# Substitutions in a Nanobody Against a Crp/Fnr Family Regulator

A lysine on one of the target's helices stood out at the binding site: the starting nanobody met it with a salt bridge, side-chain packing and a hydrogen bond to its backbone. The target was a Crp/Fnr family transcriptional regulator from Flavobacteriaceae.

Target sequence: MIRADKDILNYILSLEKKSSKYIVLHQVKPKSKIIKQNHNTSNIYVLKSGIAKCYLTTENGNEFIQEFFGEGQLFGEVEAIHDTLSICSVESINEVQVYAINKNYFKELLTKDKNFNTLILKTLTNKIAYKAHRHSYNQFNSIHSNIKRLEKIFPELMRIISKQDIADYLGVTLRSLNRALKNQVEP

Starting nanobody: QVKLEESGGGLVQAGGSLRLSCAASERTSSIKVMAWFRQAPGAEREFVAVISVKSGSTYYADSVKGRFTISRDNAKVTVYLQMNNLKREDTAVYFCAVDYLLSYSSRSEDYLYWGQGTQVTVSS

Folding the sequences together gives this model.
Amino acid sequence: MIRADKDILNYILSLEKKSSKYIVLHQVKPKSKIIKQNHNTSNIYVLKSGIAKCYLTTENGNEFIQEFFGEGQLFGEVEAIHDTLSICSVESINEVQVYAINKNYFKELLTKDKNFNTLILKTLTNKIAYKAHRHSYNQFNSIHSNIKRLEKIFPELMRIISKQDIADYLGVTLRSLNRALKNQVEP
Amino acid sequence: QVKLEESGGGLVQAGGSLRLSCAASERTSSIKVMAWFRQAPGAEREFVAVISVKSGSTYYADSVKGRFTISRDNAKVTVYLQMNNLKREDTAVYFCAVDYLLSYSSRSEDYLYWGQGTQVTVSS
């Protein structure tokens, strides 16, 4: 999420200087998978720059975008904590820099570093609160209202993500999105 | 059913200038953005510039910044591309495109309607 709290990123930056074996900065080309659905991951990730999408691919090949990730976004932590396969894919949209944190080191920090543990708990609870608010808004608002919200809150995002990504995020077909946009009335 | 017609292309010497225009049908009040793309032989379509119909806000590809200016006619759904200091690499078919989403996208697949194109050839 573009509005992610930078506290995690700042903490990782401080740890990188002390623990370079376990925290590696990667450059990721556009449209590259960082996490693959239904696969194990060896790392947890924190986005330093760029935009990624978190999405589920159904058996029919349809993609549903759960979230857009921006600077400071933590991901891969759910499957690392639960020791499960990844439920969603995470894929870069533009050029991305991402910190890869060794999974075992992450778990060690959760146990032995109270400040890190508190920070992760805050991050997870903020994600829960954000998802709850977004779910309510999407349930009660039209395609037009959701697009207007995106245009207002995330103007930079609108230039980076594709029209198909917007459709997948709203849970509509591209055809339905275009029809809604065509019928929009301006005062 | 938006119909787009480009004009103003032609042959010009390097360092020269051309002005392209694109007129949209007057029945298209829902258009939010108008853009120019170009396609050199054997290449994919490349973003050039985009303008908001309402606000006049613009974005440019890095390769044309400072040389090209996109503008529009407030009274009509018409967009212009002033191309100065033309180089051989600017040789391409130039396409006008429009969309209903105010995104300022540089992706050709994000534009719903396209003109047939106008040829620009820059000689040395």
């Amino acid at each position: 999420m573009i509005r992610a709290d930078k506290d995690i990123l700042n903490y990782i930056l401080s740890l990188e200087k002390k623990s370079s074996k376990y925290i590696v900065l990667h450059q990721v080309k556009p449209k590259s998978k960082i996490i693959k659905q239904n696969h194990n991951t060896s790392n947890i990730y924190v986005l330093k720059s760029g935009i990624a999408k978190c999405y589920l691919t159904t058996e029919n090949g349809n993609e549903f975008i759960q979230e857009f990730f921006g600077e400071g976004q933590l991901f891969g932590e759910v499957e690392a904590i639960h020791d499960t396969l990844s439920i969603c894919s995470v894929e870069s949209i533009n050029e991305v820099q991402v910190y890869a944190i060794n999974k075992n080191y992450f778990k060690e920090l959760l146990t032995k570093d109270k400040n890190f543990n508190t920070l992760i708990l805050k991050t997870l609870t903020n994600k829960i609160a954000y998802k709850a608010h977004r779910h309510s808004y999407n349930q009660f608002n039209s395609i037009h209202s959701n697009i207007k919200r995106l245009e207002k809150i995330f103007p930079e995002l609108m230039r980076i993500i594709s029209k198909q990504d917007i459709a997948d995020y709203l849970g509509v077909t591209l055809r339905s999105l275009n029809r809604a946009l065509k019928n929009q009335v301006e005062p | 059913q938006v119909k787009l017609e480009e004009s103003g292309g032609g042959l010009v010497q390097a360092g020269g200038s051309l002005r392209l225009s694109c007129a949209a049908s007057e029945r298209t009040s829902s258009i939010k953005v108008m853009a120019w793309f170009r396609q050199a032989p054997g290449a994919e379509r490349e973003f050039v510039a985009v303008i908001s119909v309402k606000s006049g806000s613009t974005y440019y590809a890095d390769s044309v910044k400072g040389r090209f200016t996109i503008s529009r006619d407030n009274a009509k759904v018409t967009v212009y591309l002033q191309m100065n200091n033309l180089k051989r690499e600017d040789t391409a078919v130039y396409f006008c495109a429009v969309d209903y989403l105010l995104s300022y996208s540089s992706r050709s697949e994000d534009y719903l309607y396209w003109g047939q194109g106008t040829q620009v050839t820059v000689s040395s």

Residues are numbered sequentially along each chain, and CDR1 to CDR3 are the nanobody's binding loops. All structures and outcomes were computed rather than measured. Each candidate was made from, and compared with, the best design so far, called the incumbent.

## 1. p.Tyr104Phe

Consider p.Tyr104Phe. Relative to the incumbent, predicted affinity was greatly lowered. In CDR3, Tyr104 had rested against the target's Arg159, but without its hydroxyl the nanobody could not be placed reliably. That contact did not explain so large a loss.

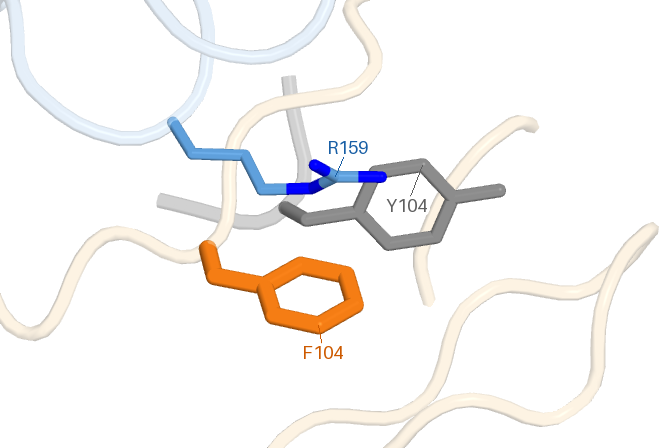
The p.Tyr104Phe substitution near target Arg159, with the old side chain gray, the new one orange and target residues blue. Only one of the repeated predictions is pictured each time, with dashes for its possible hydrogen bonds; the text follows the consensus of the predictions, so the two can differ.

## 2. p.Ser30Phe

The predicted affinity conferred by p.Ser30Phe trailed that of the incumbent. In CDR1, Ser30 had hydrogen-bonded to the backbone of target Lys182, whereas phenylalanine lay along the target's tail at Gln184, Val185 and Glu186. The nanobody shifted, gaining some contacts but losing packing on target Met158 and Arg159. In this background, the losses seemingly outweighed the gains.

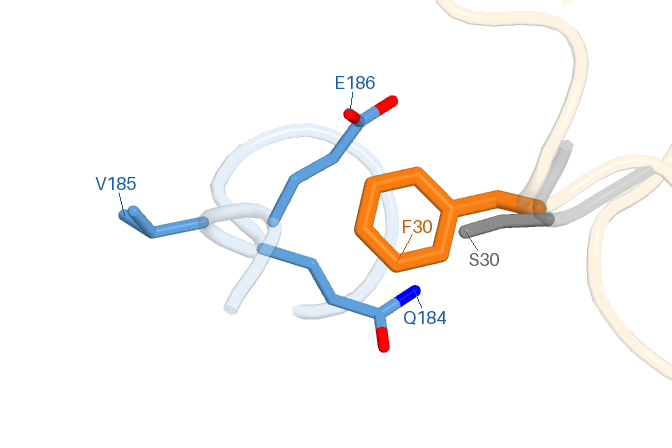
The p.Ser30Phe substitution beside target Gln184, Val185 and Glu186, with the old binder overlaid on the new pose.

## 3. p.Asp99Asn and p.Tyr104Lys

For p.Asp99Asn with p.Tyr104Lys, the prediction was much worse binding. No dependable pose emerged. Asparagine removed the charge that had paired with target Lys163, while lysine put a positive charge where tyrosine had met target Arg159. Either could have been responsible.

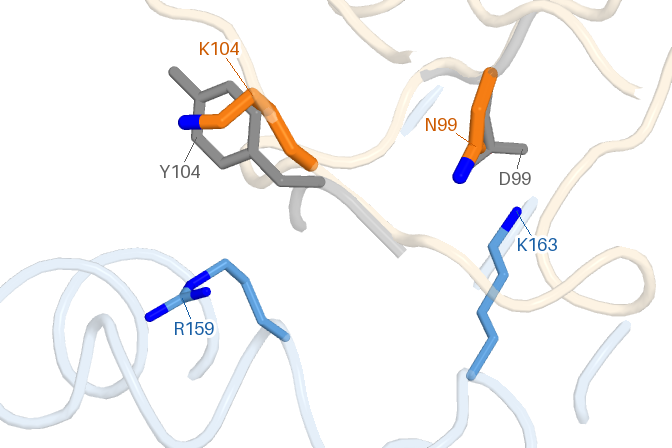
The p.Asp99Asn and p.Tyr104Lys substitutions, overlaid on the earlier pose near target Arg159 and Lys163.

## 4. p.Ser30Gln, p.Lys54Tyr, p.Tyr100Gln and p.Leu112His

Together, p.Ser30Gln, p.Lys54Tyr, p.Tyr100Gln and p.Leu112His were predicted to impair binding severely. The binder's Tyr100 had covered target Leu181 and Lys182, and its Leu112 had touched target Asn178. More polar replacements may have weakened this packing, but the pose was uncertain and no substitution could be singled out.

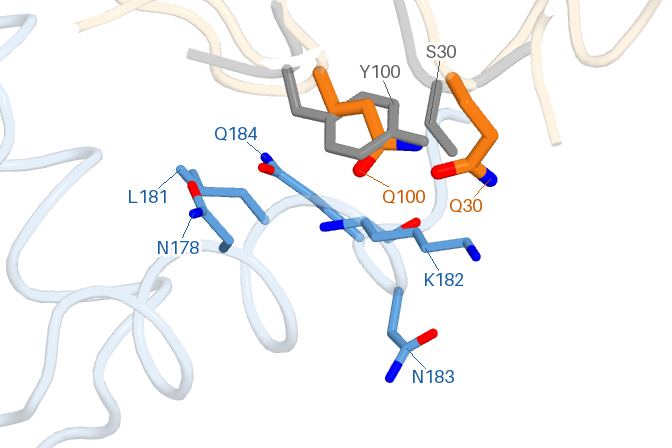
The p.Tyr100Gln and p.Ser30Gln substitutions, overlaid on the earlier pose near target Leu181, Lys182 and Gln184.

## 5. p.Asp110Met

Modelled binding by the p.Asp110Met variant fell far behind that of the incumbent. In CDR3, Asp110 had sat against target Ser162 and hydrogen-bonded to the backbone of Lys163. Methionine is a poor substitute for a carboxylate in such a bond, which may explain why no convincing complex formed.

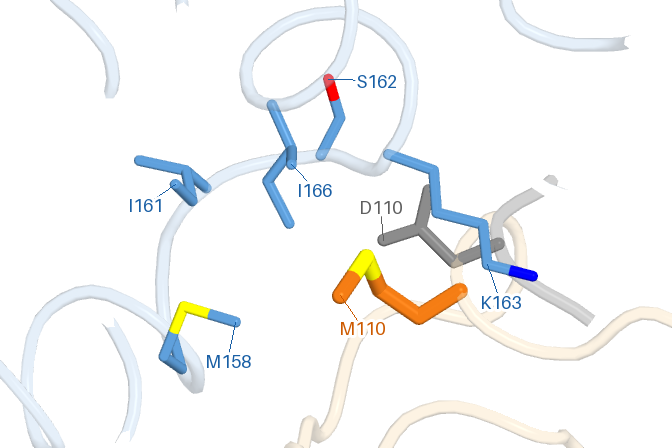
The p.Asp110Met substitution near target Ser162 and Lys163.

## 6. p.Ser103Leu

Compared with the incumbent, p.Ser103Leu produced tighter predicted binding. In CDR3, Ser103 had only grazed the target, but leucine reached its Met158, Ile161, Lys163 and Ile166, plausibly burying a largely nonpolar patch. The binder's Leu101 also gained contact with target Ile166, and its Leu102 formed a backbone hydrogen bond to target Glu151, although Ser30 lost its bond. This candidate replaced the starting design as incumbent.

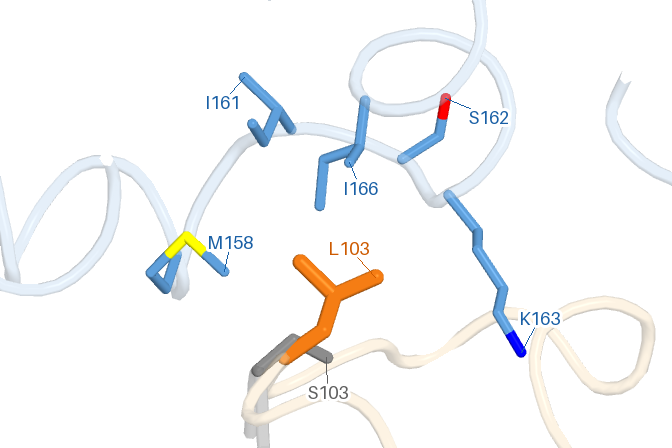
The p.Ser103Leu substitution among target Met158, Ile161, Lys163 and Ile166.

## 7. p.Asp99Glu, p.Leu102Ile, p.Leu103Lys and p.Tyr104Phe

Consider p.Asp99Glu, p.Leu102Ile, p.Leu103Lys and p.Tyr104Phe together. Predicted affinity was sharply lowered, and no trustworthy pose remained. Lysine at binder position 103 would have brought a charge into the nonpolar patch, beside the like charge of target Lys163. That was a plausible cause, though the other CDR3 substitutions could have contributed.

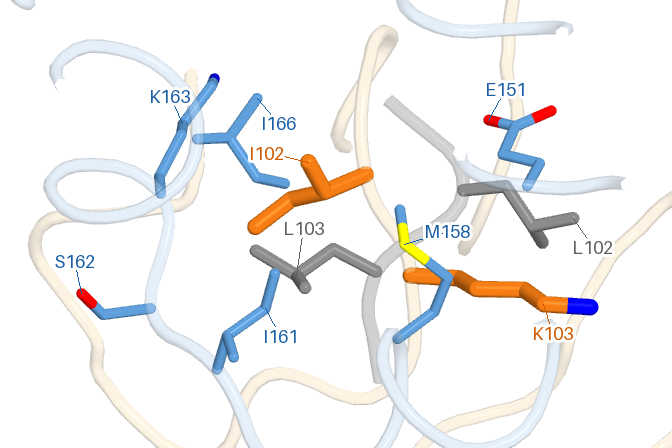
The p.Leu103Lys and p.Leu102Ile substitutions, overlaid on the earlier pose near target Glu151, Met158 and Lys163.

## 8. p.Tyr59Glu and p.Leu101Ile

The computed affinity conferred by p.Tyr59Glu with p.Leu101Ile exceeded that of the incumbent. In CDR3, Ile101 kept leucine's contacts with target Ile147, Lys163 and Ile166 and added Leu181, suggesting that its branching suited this hydrophobic surface. In CDR2, Tyr59 had merely brushed target Arg159, and glutamate made no lasting contact. Both substitutions were carried forward, their separate effects unresolved.

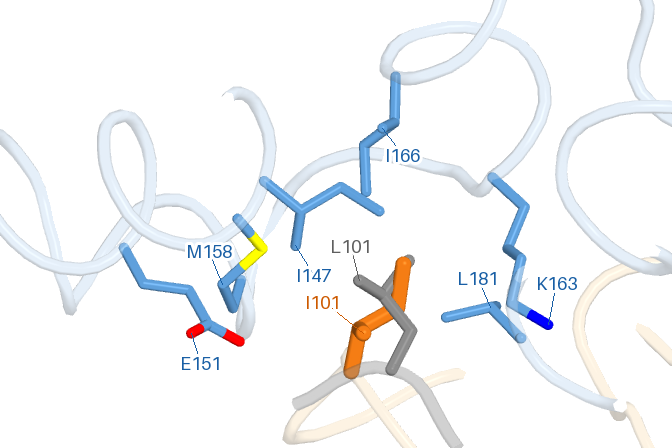
The p.Leu101Ile substitution among target Ile147, Lys163, Ile166 and Leu181.

## 9. p.Ser30Phe and p.Tyr104Phe

For p.Ser30Phe with p.Tyr104Phe, the prediction was no appreciable difference. The binder's Phe30 again lay along the target's tail, and Phe104 stayed against target Arg159. Each had harmed the starting design, so their effects evidently depended on the surrounding sequence. The incumbent stood.

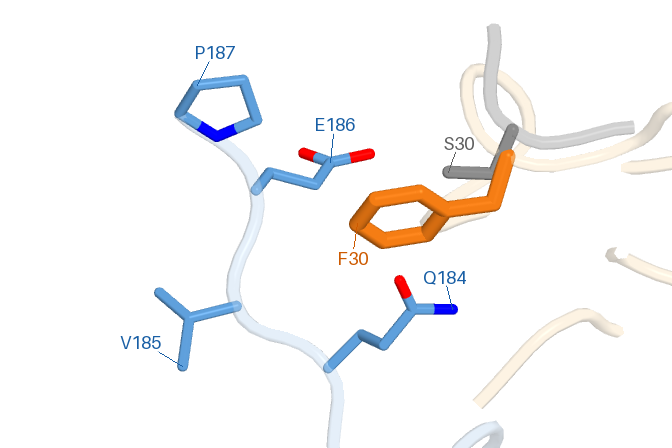
The p.Ser30Phe substitution beside target Gln184 through Pro187.

## 10. p.Ser30Phe, p.Ser52Ala, p.Glu59Leu and p.Tyr104Phe

Together, p.Ser30Phe, p.Ser52Ala, p.Glu59Leu and p.Tyr104Phe were predicted to improve binding. The binder's Phe30 covered the tail, while Phe104 met target Arg159 and formed a backbone-to-backbone hydrogen bond with Met158.

Only the CDR2 substitutions distinguished this candidate from the previous one, so the advantage apparently required one or both. Their contacts offered little explanation: Ala52 had no steady partner, and Leu59 only skimmed target Arg159. All four substitutions entered the new incumbent.

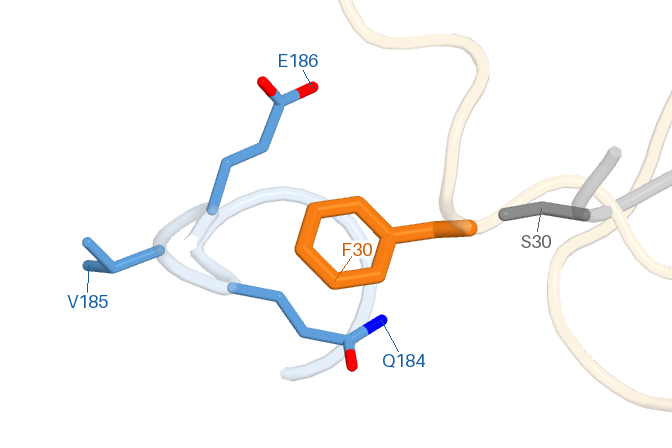
The p.Ser30Phe substitution beside target Gln184, Val185 and Glu186.

## 11. p.Arg27Lys, p.Ile101Val, p.Leu103Glu and p.Arg107Ile

With p.Arg27Lys, p.Ile101Val, p.Leu103Glu and p.Arg107Ile, modelled binding trailed the incumbent's by a wide margin. The complex could not be placed with confidence. Glutamate would have put a charge in the nonpolar patch, and valine offered less bulk for the surface around target Ile147. The binder's Arg27 and Arg107 had also contacted target Gln184 and Ser162, respectively, so several causes were possible.

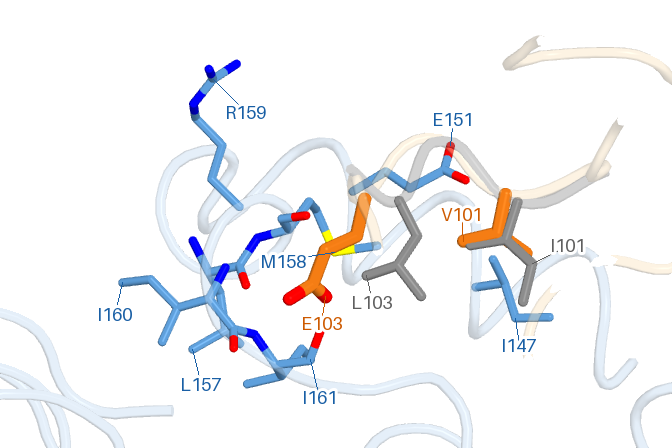
The p.Ile101Val and p.Leu103Glu substitutions, overlaid on the earlier pose near target Ile147, Met158 and Ile161.

## 12. p.Phe30Ile

Compared with the incumbent, p.Phe30Ile produced roughly equivalent predicted binding. Isoleucine kept contact with target Gln184 and Glu186 but lost Val185, while the binder's Arg27 picked up Glu186. The tail seemed not to require an aromatic partner, though Phe30 was retained.

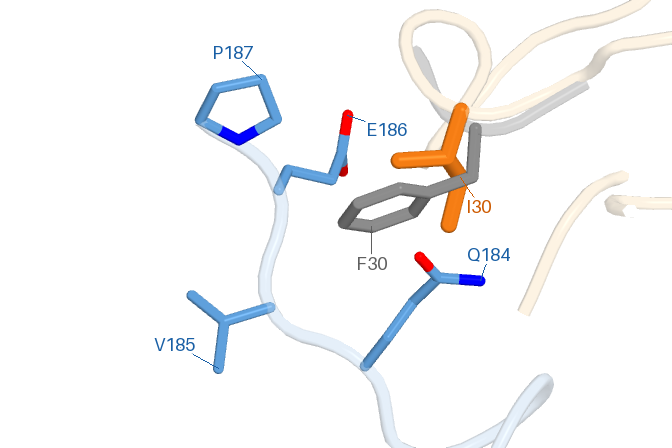
The p.Phe30Ile substitution beside target Gln184 through Pro187.

## 13. p.Leu103Ala

Consider p.Leu103Ala. Relative to the incumbent, predicted affinity was greatly lowered. Where leucine had engaged target Met158, Ile161, Lys163 and Ile166, alanine scarcely reached Met158. The binder's Thr58 also lost its backbone hydrogen bond to target Arg159. Being nonpolar was apparently insufficient without the bulk to cover the patch.

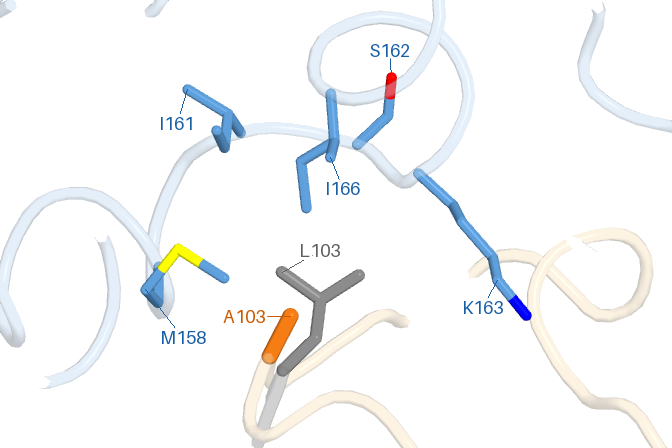
The p.Leu103Ala substitution among target Met158, Ile161, Lys163 and Ile166.

## 14. p.Phe104Leu

The expected affinity conferred by p.Phe104Leu trailed that of the incumbent. Leucine preserved both the backbone bond to target Met158 and the packing against Arg159, so the contacts did not explain the decline. A flat ring may simply have fitted against arginine better.

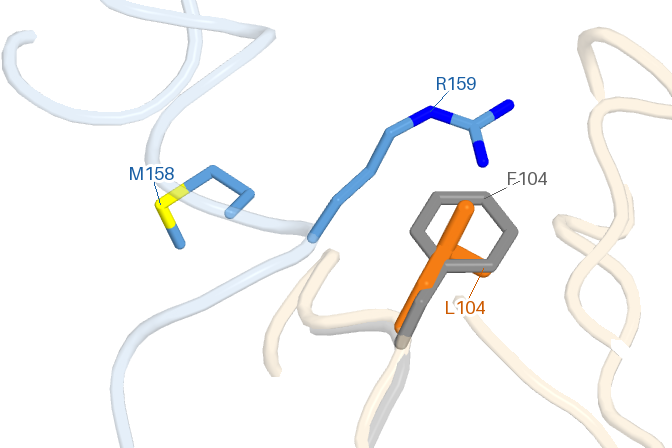
The p.Phe104Leu substitution beside target Met158 and Arg159.

## 15. p.Phe30Leu and p.Phe104Val

For p.Phe30Leu with p.Phe104Val, the prediction was worse binding. The binder's Leu30 touched the same tail residues as the tolerated isoleucine. Val104, however, hardly reached target Met158 and Arg159, and the binder's backbone hydrogen bonds to both disappeared. Valine was the likelier cause, although it was not tested alone.

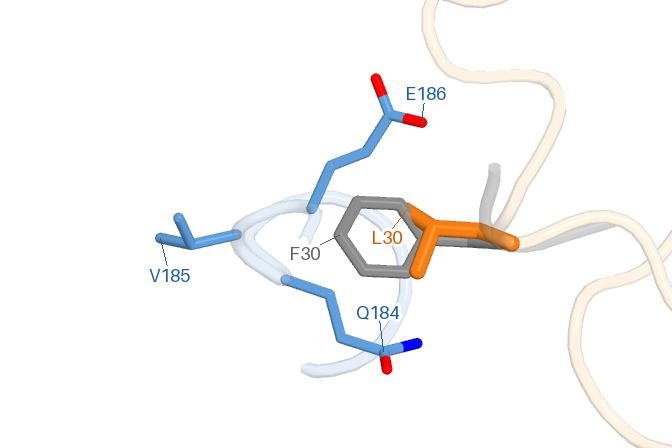
The p.Phe30Leu substitution beside target Gln184, Val185 and Glu186.

## The final design and the target's preferences

Candidate 10 was the best overall, with predicted binding far better than the starting nanobody's. Relative to that start, it carried p.Ser30Phe, p.Ser52Ala, p.Tyr59Leu, p.Leu101Ile, p.Ser103Leu and p.Tyr104Phe.

Final sequence: QVKLEESGGGLVQAGGSLRLSCAASERTSFIKVMAWFRQAPGAEREFVAVIAVKSGSTLYADSVKGRFTISRDNAKVTVYLQMNNLKREDTAVYFCAVDYILLFSSRSEDYLYWGQGTQVTVSS

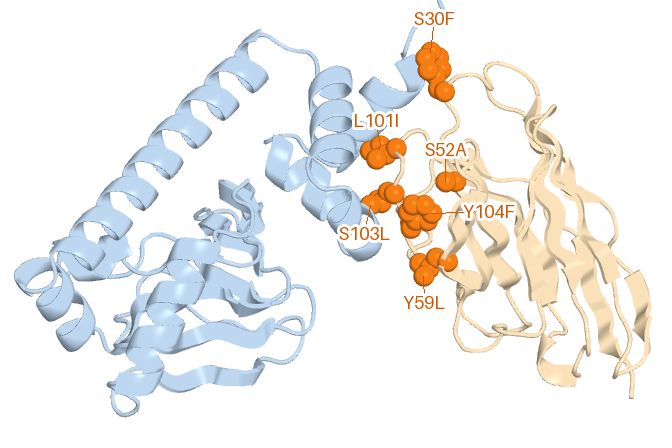
The whole final complex, with the target pale blue, the binder pale orange and side chains that differ from the start as orange spheres.

The predictions favored an interface carried by CDR3. Their clearest preference was for a substantial hydrophobic side chain, leucine, at binder position 103, against target Met158, Ile161, Lys163 and Ile166. They also favored an aromatic ring at 104 against target Arg159 and, less certainly, isoleucine at 101 against target Ile147, Ile166, Leu177 and Leu181. Acidic residues at binder positions 99 and 110 engaged the charge and backbone of target Lys163. In the final background, position 30 accepted either phenylalanine or isoleucine against the tail.

The predictions disfavored shrinking binder position 103, replacing the ring at 104 with an aliphatic side chain, and exchanging Asp110 for methionine. Charge at 103 and loss of charge at 99 also looked worth avoiding, although both were tried only alongside other substitutions.